# Recognition of a Bacterial Nucleotidyltransferase Domain by an Antibody Fv

Target, a bacterial nucleotidyltransferase domain-containing protein: MTREEAIAEAVKLLSQAATPKSIILFGSHARGEAGEESDVDLLVVETSVSDAIAEMVRLRRLLSALRVPVDILVVSEDSFRYWSDTPGNVLYEAAIEGKVLYEAP

Starting antibody Fv, heavy chain then light chain: VH: EVQLVESGGGLIQPGGSLRLSCVVSGFTVSNYAMSWIRQAPGKGLEWVSVIKLLDIINYADSVKGRFTISRDSSQNTLYLQMNSLRAEDTAVYYCARLQRRFDAWGQGTLVTVSS VL: DIQMTQSPSPLSASVGDRVTITCQASQDIKKKLNWYQQKPGKAPKLLIHDASKLHAGVPSRFSGSGSGTDFTFTISSLQPEDIATYYCQQKYPPSRTFGGGTKVEIK

The predicted pose of the binder on its target:
């Protein structure tokens, strides 16, 4: 399974198991700086999130069958919008350097 | 192959309105942050606006309230609506894809604002 | 908006000279600074990102350094094809302002 195939499978699993508004690739892979051993970083943006930590744990377990390490961060749309203009955090970097892999219809 | 093609420039009188288009190919316009940058004749580059992921938008102070950036994924096109144009808005307008830096640019479209 | 002050402007040098251009930010921008080259009638071309990282395909005679408020761009040995205007560009707060540019000419 190639890294691109693992990313596509991860996006498929996340879109089926959650109701993401968007799934965004960020981190070293989005910057084109990833090594072969780098984790794939995905940001799952949901319209609302009651418990982001619990949601991240649930979705990470779903992805555990993948042969490529995929790390996820779950945020609400409001939290993403609030932090996207504040330098020094991952949401700021994702909003500018990220790549959308999935967007809900 | 990544391509960006600007259009919609022309001569307009002060106070007028103009809409610029940037048709992109080789990528989906909504999957990346996109920006407009302008360059007055004989002058340096000036950032105008950015539309970030999830349509989070910022403007330079010089255009805030007069210009509107937008995009249409179905047409793979970035737009700049320019209202209340002034002589100092005269410039070549470039669209650019932003991936931490402006790594792809169009060739530009000239906007001339004069009476 | 963060002001970017670029010097010298203009700059004349001979082929083979070491050329140094500086850029000063009005506030700490860490290493969030890019350098672009623009030739007449052409769109700008990215040379250096994040203060010191060379963009793919850019000759090794180009380099950058600095952090915080003071940044330096260097051409180690000026070539005839390096005649262009060079811009720094900050990417720290929501705006992405450019320096005023440095036109490099051959003596």
């Amino acid at each position: 399974m190639t890294r691109e195939e693992a990313i596509a499978e991860a996006v498929k699993l996340l879109s089926q198991a959650a109701t993401p508004k968007s799934i965004i690739l960020f981190g070293s892979h989005a910057r084109g700086e990833a090594g072969e051993e780098s984790d794939v970083d995905l940001l799952v943006v949901e319209t609302s999130v009651s418990d982001a930590i619990a949601e991240m744990v649930r979705l990470r377990r779903l992805l555990s069958a993948l042969r490529v390490p995929v790390d996820i961060l779950v945020v609400s749309e409001d939290s993403f919008r609030y932090w996207s203009d504040t330098p020094g955090n991952v949401l700021y970097e994702a909003a500018i350097e990220g790549k959308v892999l999935y967007e809900a219809p | 192959e990544v391509q960006l093609v600007e259009s919609g420039g022309g001569l307009i009188q002060p106070g007028g309105s103009l809409r610029l288009s940037c048709v992109v190919s080789g990528f989906t316009v909504s999957n990346y942050a996109m920006s407009w940058i302008r360059q007055a004749p004989g002058k340096g580059l000036e950032w105008v606006s950015v539309i970030k992921l999830l349509d989070i938008i910022n403007y330079a102070d010089s255009v805030k309230g007069r210009f509107t950036i937008s995009r249409d994924s179905s047409q793979n096109t970035l737009y700049l609506q320019m209202n209340s144009l002034r002589a100092e808005d005269t410039a070549v307008y470039y669209c650019a894809r932003l991936q931490r830096r402006f790594d792809a640019w169009g060739q530009g479209t000239l906007v001339t604002v004069s009476s | 908006d963060i002001q970017m002050t670029q010097s010298p402007s203009p700059l004349s040098a001979s082929v083979g000279d070491r050329v140094t251009i500086t850029c000063q930010a009005s506030q700490d921008i860490k290493k969030k600074l890019n350098w672009y080259q623009q030739k007449p009638g052409k769109a700008p071309k990215l040379l250096i990102h994040d203060a010191s990282k060379l963009h793919a395909g850019v000759p090794s005679r180009f380099s950058g350094s600095g952090s915080g408020t003071d940044f330096t761009f260097t051409i180690s040995s000026l070539q005839p094809e390096d005649i262009a205007t060079y811009y720094c560009q900050q990417k720290y707060p929501p705006s992405r302002t450019f320096g005023g540019g440095t036109k490099v000419e051959i003596k």

## The target and its site

Nucleotidyltransferases move a nucleotide from a donor onto an acceptor molecule. The sequence shown may be one domain of a longer protein. Every structure and every binding outcome described here was computed; none was measured.

The surface considered here mixes greasy and charged residues. One helix carries E77, F80, R81 and S84, and leads into a loop holding D85 and P87. A second helix runs from Y92 to E97, and strand residues K99 and V100 follow closely. R31, on another helix, adds a positive charge. The starting Fv had no reliable predicted placement on the target, so its own contacts could not be described. Residues are numbered sequentially along each chain.

## CDR-H1 and CDR-H2 against strand and helix

The first candidate carried the heavy-chain mutation N31S, in CDR-H1. What N31 touched was unknown, since the starting complex could not be placed. The candidate was predicted to outperform the starting design, and it became the parent. A dependable pose now appeared, with the backbone of heavy-chain S31 hydrogen-bonded to the backbone of target V100. Serine's smaller side chain may have eased this close approach.

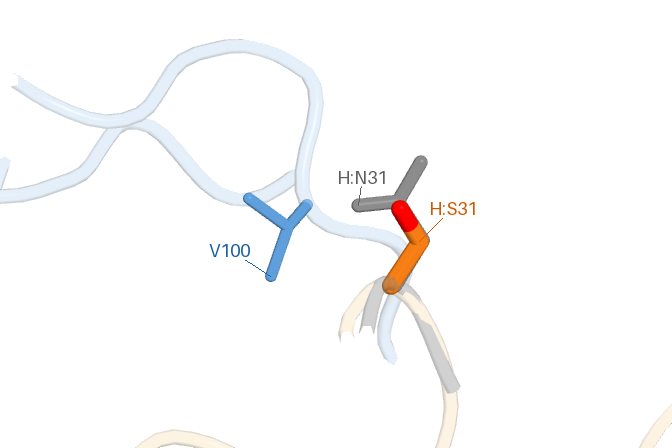
Heavy-chain N31S beside target V100, with the old side chain in gray, the new one in orange and the target in blue. In every panel, a dashed line is a polar contact in that particular model; the description keeps to bonds found in a majority of the models.

The next candidate carried heavy-chain I56Y, in CDR-H2. In the parent, I56 lay against target F80 and R81. With the parent as the baseline, I56Y was predicted to lower affinity severely, and it was not kept. The complex could no longer be placed reliably, so no new contacts can be named. Tyrosine's greater size and its polar hydroxyl may have suited this greasy contact poorly.

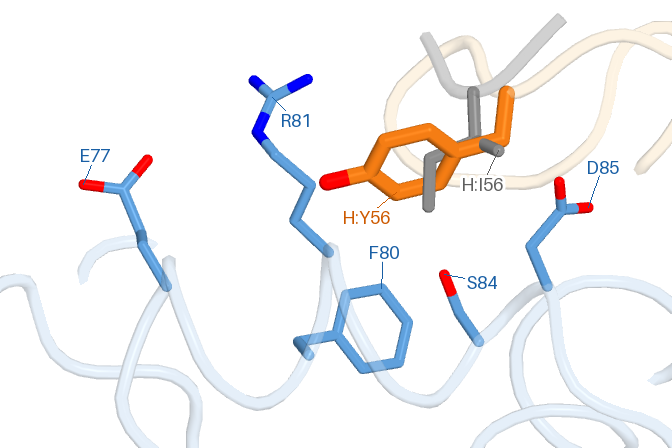
Heavy-chain I56Y near target E77, F80, R81, S84 and D85.

Heavy-chain S31I returned to CDR-H1, where S31 made its backbone-to-backbone hydrogen bond with target V100. As a variant of the parent, this candidate was a weaker predicted binder, and the parent stood. The confident pose was lost. Isoleucine is bulkier than serine and cannot hydrogen-bond through its side chain; bulk is the likelier problem, since the known contact ran through the backbone.

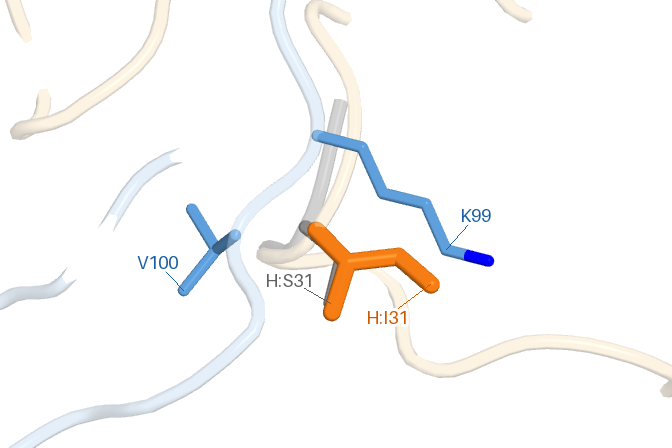
Heavy-chain S31I near target K99 and V100.

## CDR-H2 across the helix, and its CDR-H1 neighbor

Heavy-chain L54W came next. L54 rested on target V45 and F80, while its backbone hydrogen-bonded to R81. Introducing tryptophan brought no predicted shift in binding, and the parent was retained. W54 spread over target K21, S22, V45, E77, F80 and R81 and hydrogen-bonded to S22, but heavy-chain I56 lost its contacts with F80 and R81 and met D85 instead. The larger aromatic surface was probably offset by those losses.

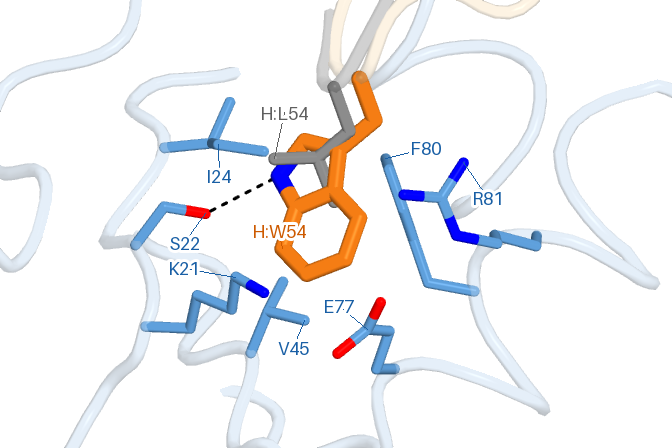
Heavy-chain L54W near target K21, S22, I24, V45, E77, F80 and R81.

In the K52Y candidate, the mutated heavy-chain lysine had formed a salt bridge with target D85 and lain along A95 and I96. In the modelled complex with the target, the variant bound far less favorably than the parent, and it was dropped. No trustworthy pose remained. Tyrosine carries no positive charge to pair with D85, which probably mattered.

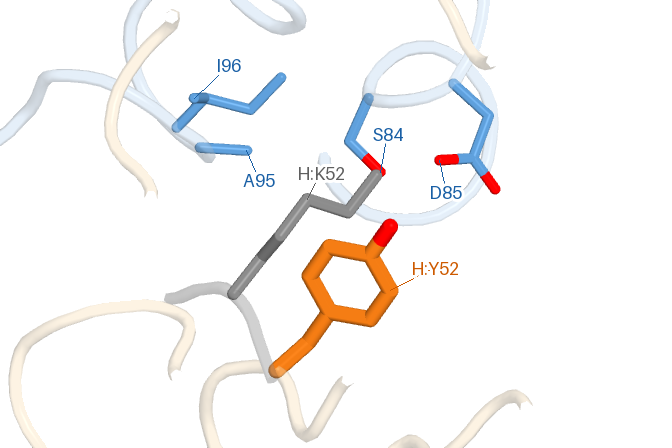
Heavy-chain K52Y, laid onto the earlier design's pose, near target S84, D85, A95 and I96.

Heavy-chain I56E put an acid where isoleucine had covered target F80 and R81. The candidate was predicted to underperform the parent by a wide margin, and the mutation was not carried forward. Again the placement became unreliable. Glutamate could in principle pair with R81, but a charged group is a poor partner for the aromatic F80, and that cost may have dominated.

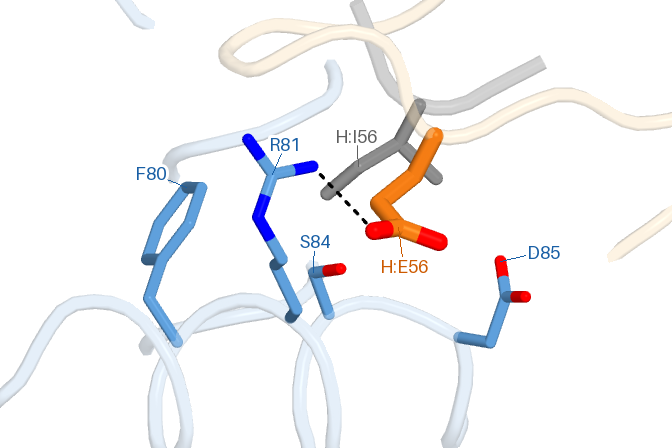
Heavy-chain I56E near target F80, R81, S84 and D85.

Heavy-chain Y32W exchanged one aromatic residue for another in CDR-H1, where Y32 lay against target K99. With the parent as the baseline, the mutation was predicted to leave affinity unchanged, and the parent remained in place. W32 covered the same lysine. Either flat aromatic ring seems able to serve there.

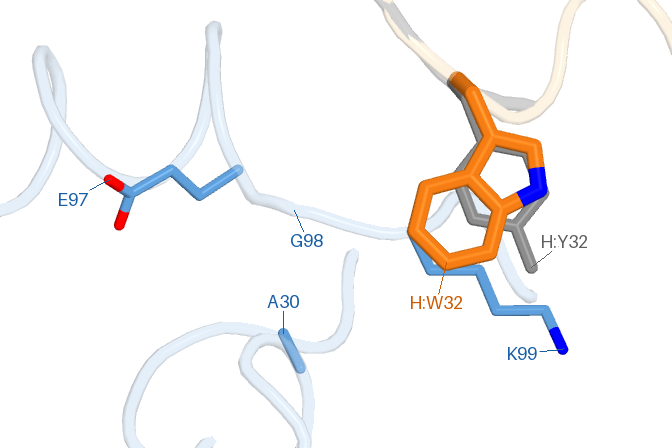
Heavy-chain Y32W near target A30, E97, G98 and K99.

## CDR-L3 and CDR-H3 around the second helix

The light-chain mutation P93D fell in CDR-L3, where P93 had sat against target P87 and Y92. As a variant of the parent, this candidate was a far stronger predicted binder, and it became the new parent. Surprisingly, D93 itself made only marginal contact with those two residues. Nearby, the light-chain Y92 backbone gained a hydrogen bond to target Y92, and light-chain P94 moved against that same tyrosine. Release from proline's rigidity may have helped, though these contacts do not fully explain so large a gain.

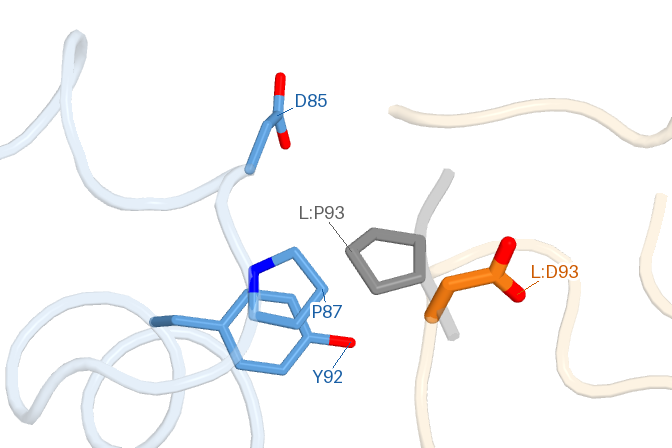
Light-chain P93D near target D85, P87 and Y92.

Three mutations were then combined: heavy-chain Q99H and R100K, in CDR-H3, and light-chain D93P, which restored the earlier proline. In the parent, Q99 grazed target A30, E97 and G98, R100 grazed A30, R31, G32 and E97, and D93 was equally peripheral to P87 and Y92. Introducing the set gave a large predicted decline in binding, and the parent was unchanged. The pose dissolved. Restoring proline may have contributed, but the combination cannot separate the three effects.

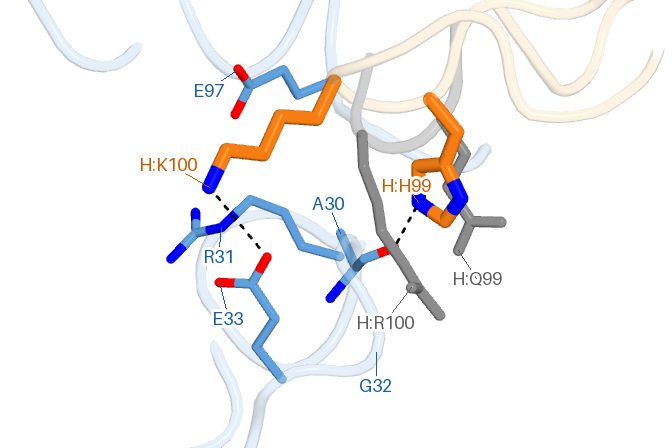
Heavy-chain R100K and Q99H near target A30, R31, G32, E33 and E97.

Another triple candidate joined heavy-chain Q99H and R101E with light-chain D93M. Q99 and D93 had only their slight contacts, whereas R101 hydrogen-bonded to the backbone of target R31 and formed a salt bridge with E33. In the modelled complex, the set bound more favorably than the parent, and all three mutations were carried forward. M93 now lay on target P87, a plausible nonpolar match. H99 still only brushed E97 and G98, and E101 had no lasting contact. Light-chain K32, K53 and K91 also lost salt bridges to target E93, E33 and E97, so the contacts leave the gain largely unexplained, and no single mutation can claim it.

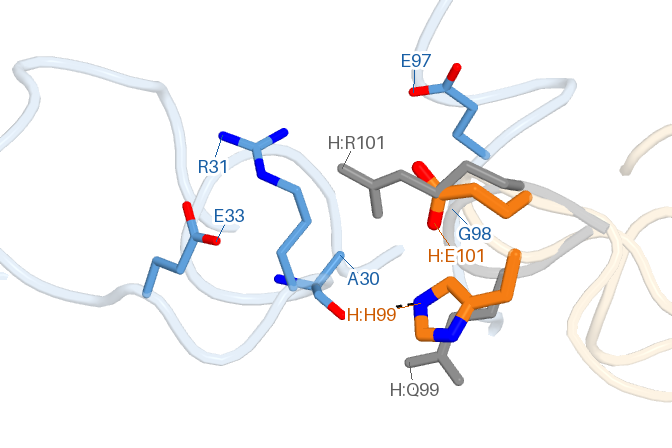
Heavy-chain Q99H and R101E near target A30, R31, E33, E97 and G98.

## CDR-H2 on the helix and strand

Heavy-chain I56L tested a close relative of isoleucine over target F80 and R81. This candidate was predicted to match the parent, which was kept. L56 touched the same two residues. The two side chains are similar in size and equally nonpolar, which probably explains the result.

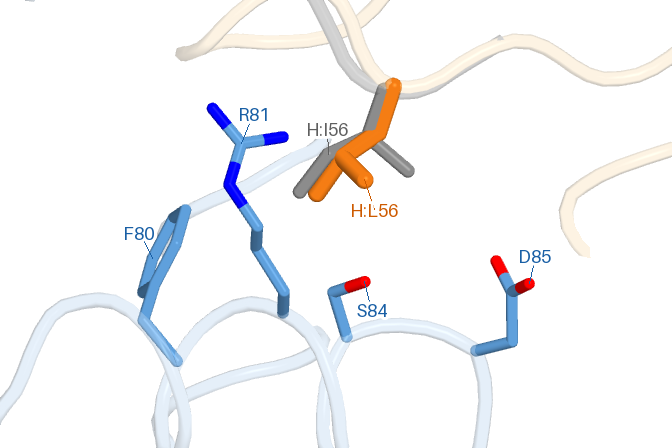
Heavy-chain I56L near target F80, R81, S84 and D85.

Heavy-chain I56Y was tried again, now in the improved parent, where I56 still covered target F80 and R81. The mutation was predicted to lower affinity, though less drastically than before, and was not adopted. This time the pose held: Y56 touched both residues and hydrogen-bonded to R81, but the backbone hydrogen bond from heavy-chain L54 to R81 disappeared. The larger, more polar side chain may have disturbed its neighbor.

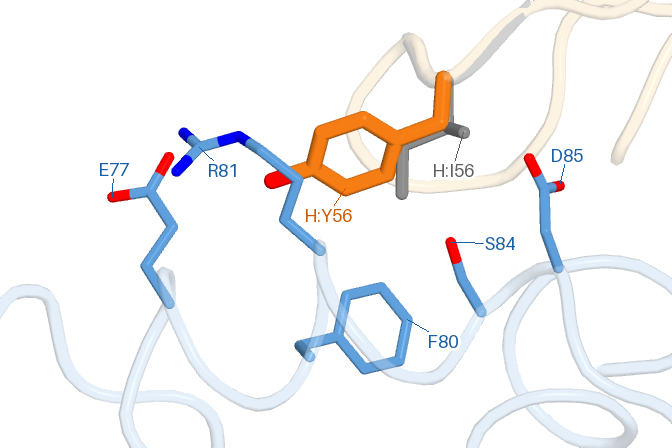
Heavy-chain I56Y in the later parent, near target E77, F80, R81, S84 and D85.

Heavy-chain L53W altered a leucine nestled among target I24, A95, G98 and V100, with its backbone hydrogen-bonded to that of A95. As a variant of the parent, the candidate was a far weaker predicted binder, and it was set aside. No reliable arrangement survived. Tryptophan was probably too large for a spot that leucine filled.

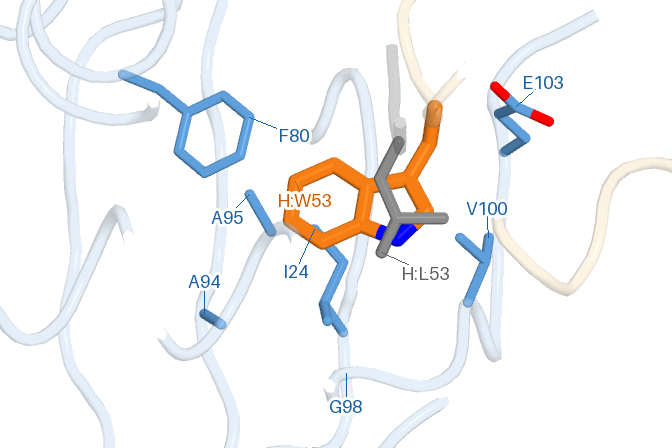
Heavy-chain L53W near target I24, F80, A94, A95, G98, V100 and E103.

## The CDR-H3 tip and the CDR-H2 contacts

Heavy-chain R100W replaced an arginine that lay against target E97 but sat close to the like-charged R31. Introducing tryptophan produced no predicted shift in binding, and the parent stayed. W100 covered target A30, R31 and E97. It removed one repulsive pairing, but light-chain K91 now approached R31, which may have offset the benefit.

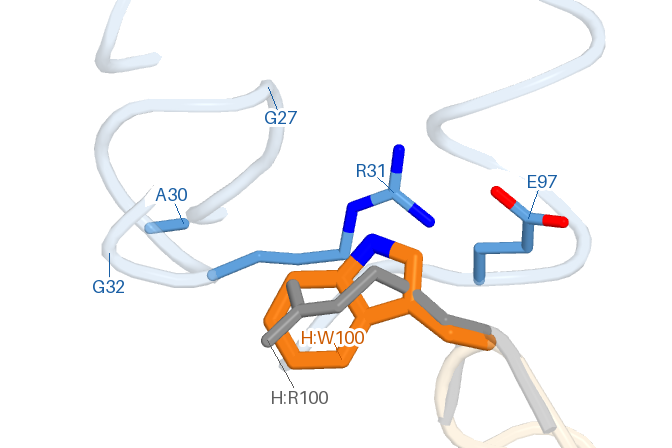
Heavy-chain R100W near target G27, A30, R31, G32 and E97.

Heavy-chain L54S shortened the side chain resting on target E77 and F80; the L54 backbone also hydrogen-bonded to R81. In the modelled complex, the variant bound less favorably than the parent and was not retained. S54 kept the backbone bond and the contact with F80 but lost E77. The small, polar serine probably offered too little nonpolar surface.

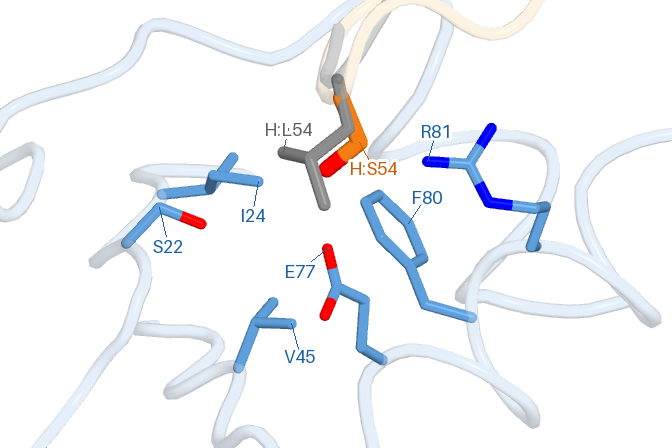
Heavy-chain L54S near target S22, I24, V45, E77, F80 and R81.

A further triple candidate combined heavy-chain L54Y with light-chain P94N and R96H. L54 made the contacts just described, P94 lay on target Y92, and R96 touched I96 and formed a salt bridge with E97. The set was predicted to fall far short of the parent and was discarded. Y54 covered E77, F80 and R81, and N94 hydrogen-bonded to D85 and Y92, yet heavy-chain I56 left F80 and R81, and H96 kept only I96. Losing the R96 salt bridge may have hurt, but the mutations' effects cannot be divided.

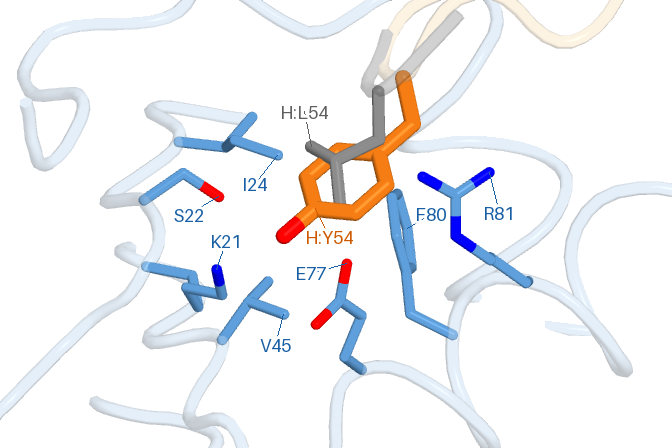
Heavy-chain L54Y near target K21, S22, I24, V45, E77, F80 and R81.

Heavy-chain K52L revisited the lysine that bridged to target D85, hydrogen-bonded to the backbone of S84 and lay along A95 and I96. With the parent as the baseline, the mutation was predicted to lower affinity sharply, and the parent was kept. L52 still covered A95 and I96, but both polar contacts were gone, as was the hydrogen bond from heavy-chain N58 to D85. Leucine could replace the greasy part of lysine but not its charge.

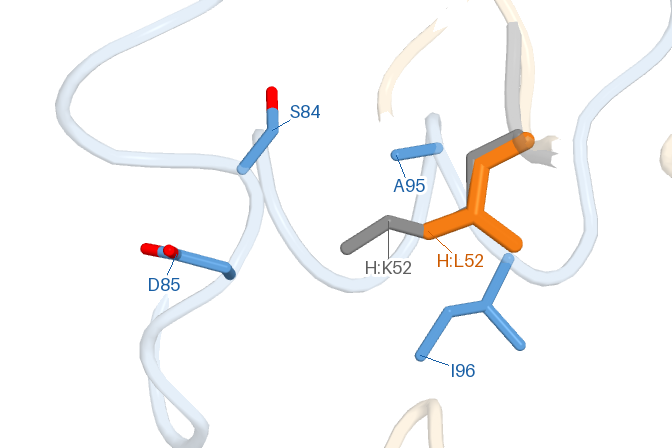
Heavy-chain K52L near target S84, D85, A95 and I96.

## The assembled interface and its demands

The best design overall was the parent carrying heavy-chain N31S, Q99H and R101E with light-chain P93M. It was predicted to bind far better than the starting Fv, in a confidently modelled pose.

Best design, heavy chain then light chain: VH: EVQLVESGGGLIQPGGSLRLSCVVSGFTVSSYAMSWIRQAPGKGLEWVSVIKLLDIINYADSVKGRFTISRDSSQNTLYLQMNSLRAEDTAVYYCARLHREFDAWGQGTLVTVSS VL: DIQMTQSPSPLSASVGDRVTITCQASQDIKKKLNWYQQKPGKAPKLLIHDASKLHAGVPSRFSGSGSGTDFTFTISSLQPEDIATYYCQQKYMPSRTFGGGTKVEIK

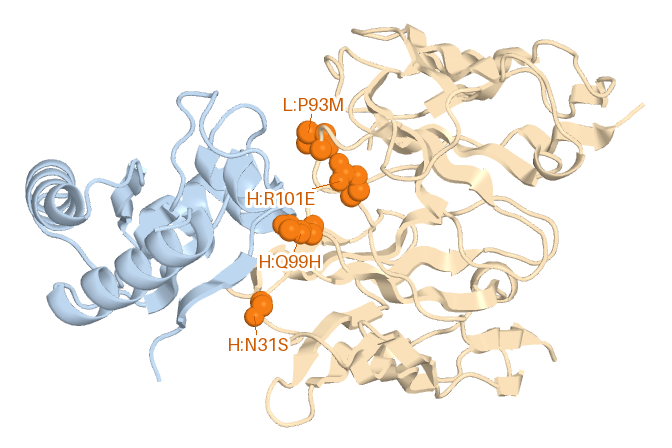
The whole final complex, with the target in pale blue, the binder in pale orange and the side chains that differ from the start as orange spheres.

The predictions favor a CDR-H2 that combines nonpolar cover with one well-placed positive charge. Heavy-chain position 52 appears to need lysine, facing target D85 and S84: both tyrosine and leucine were predicted to be far worse. Position 53 favors leucine among I24, A95, G98 and V100, with tryptophan apparently too bulky. Position 56 wants a medium-sized nonpolar side chain over F80 and R81; isoleucine and leucine were equivalent, while tyrosine and glutamate were disfavored. Position 54 accepts leucine or tryptophan but not serine, and tyrosine there was tried only in company.

In CDR-H1, a small residue suits position 31 beside V100, and an aromatic one suits position 32 over K99. In CDR-H3, position 100 tolerates arginine or tryptophan near E97, while the separate effects of Q99H and R101E remain unresolved.

In CDR-L3, proline at light-chain position 93 is best avoided. Methionine there is promising against P87 but was tested only alongside other changes. Keeping light-chain R96 opposite E97 is sensible on grounds of charge, though its value was never isolated. Above all, the predictions caution against giving up the positive charge facing D85, or placing bulk or charge where the target offers a snug, nonpolar contact.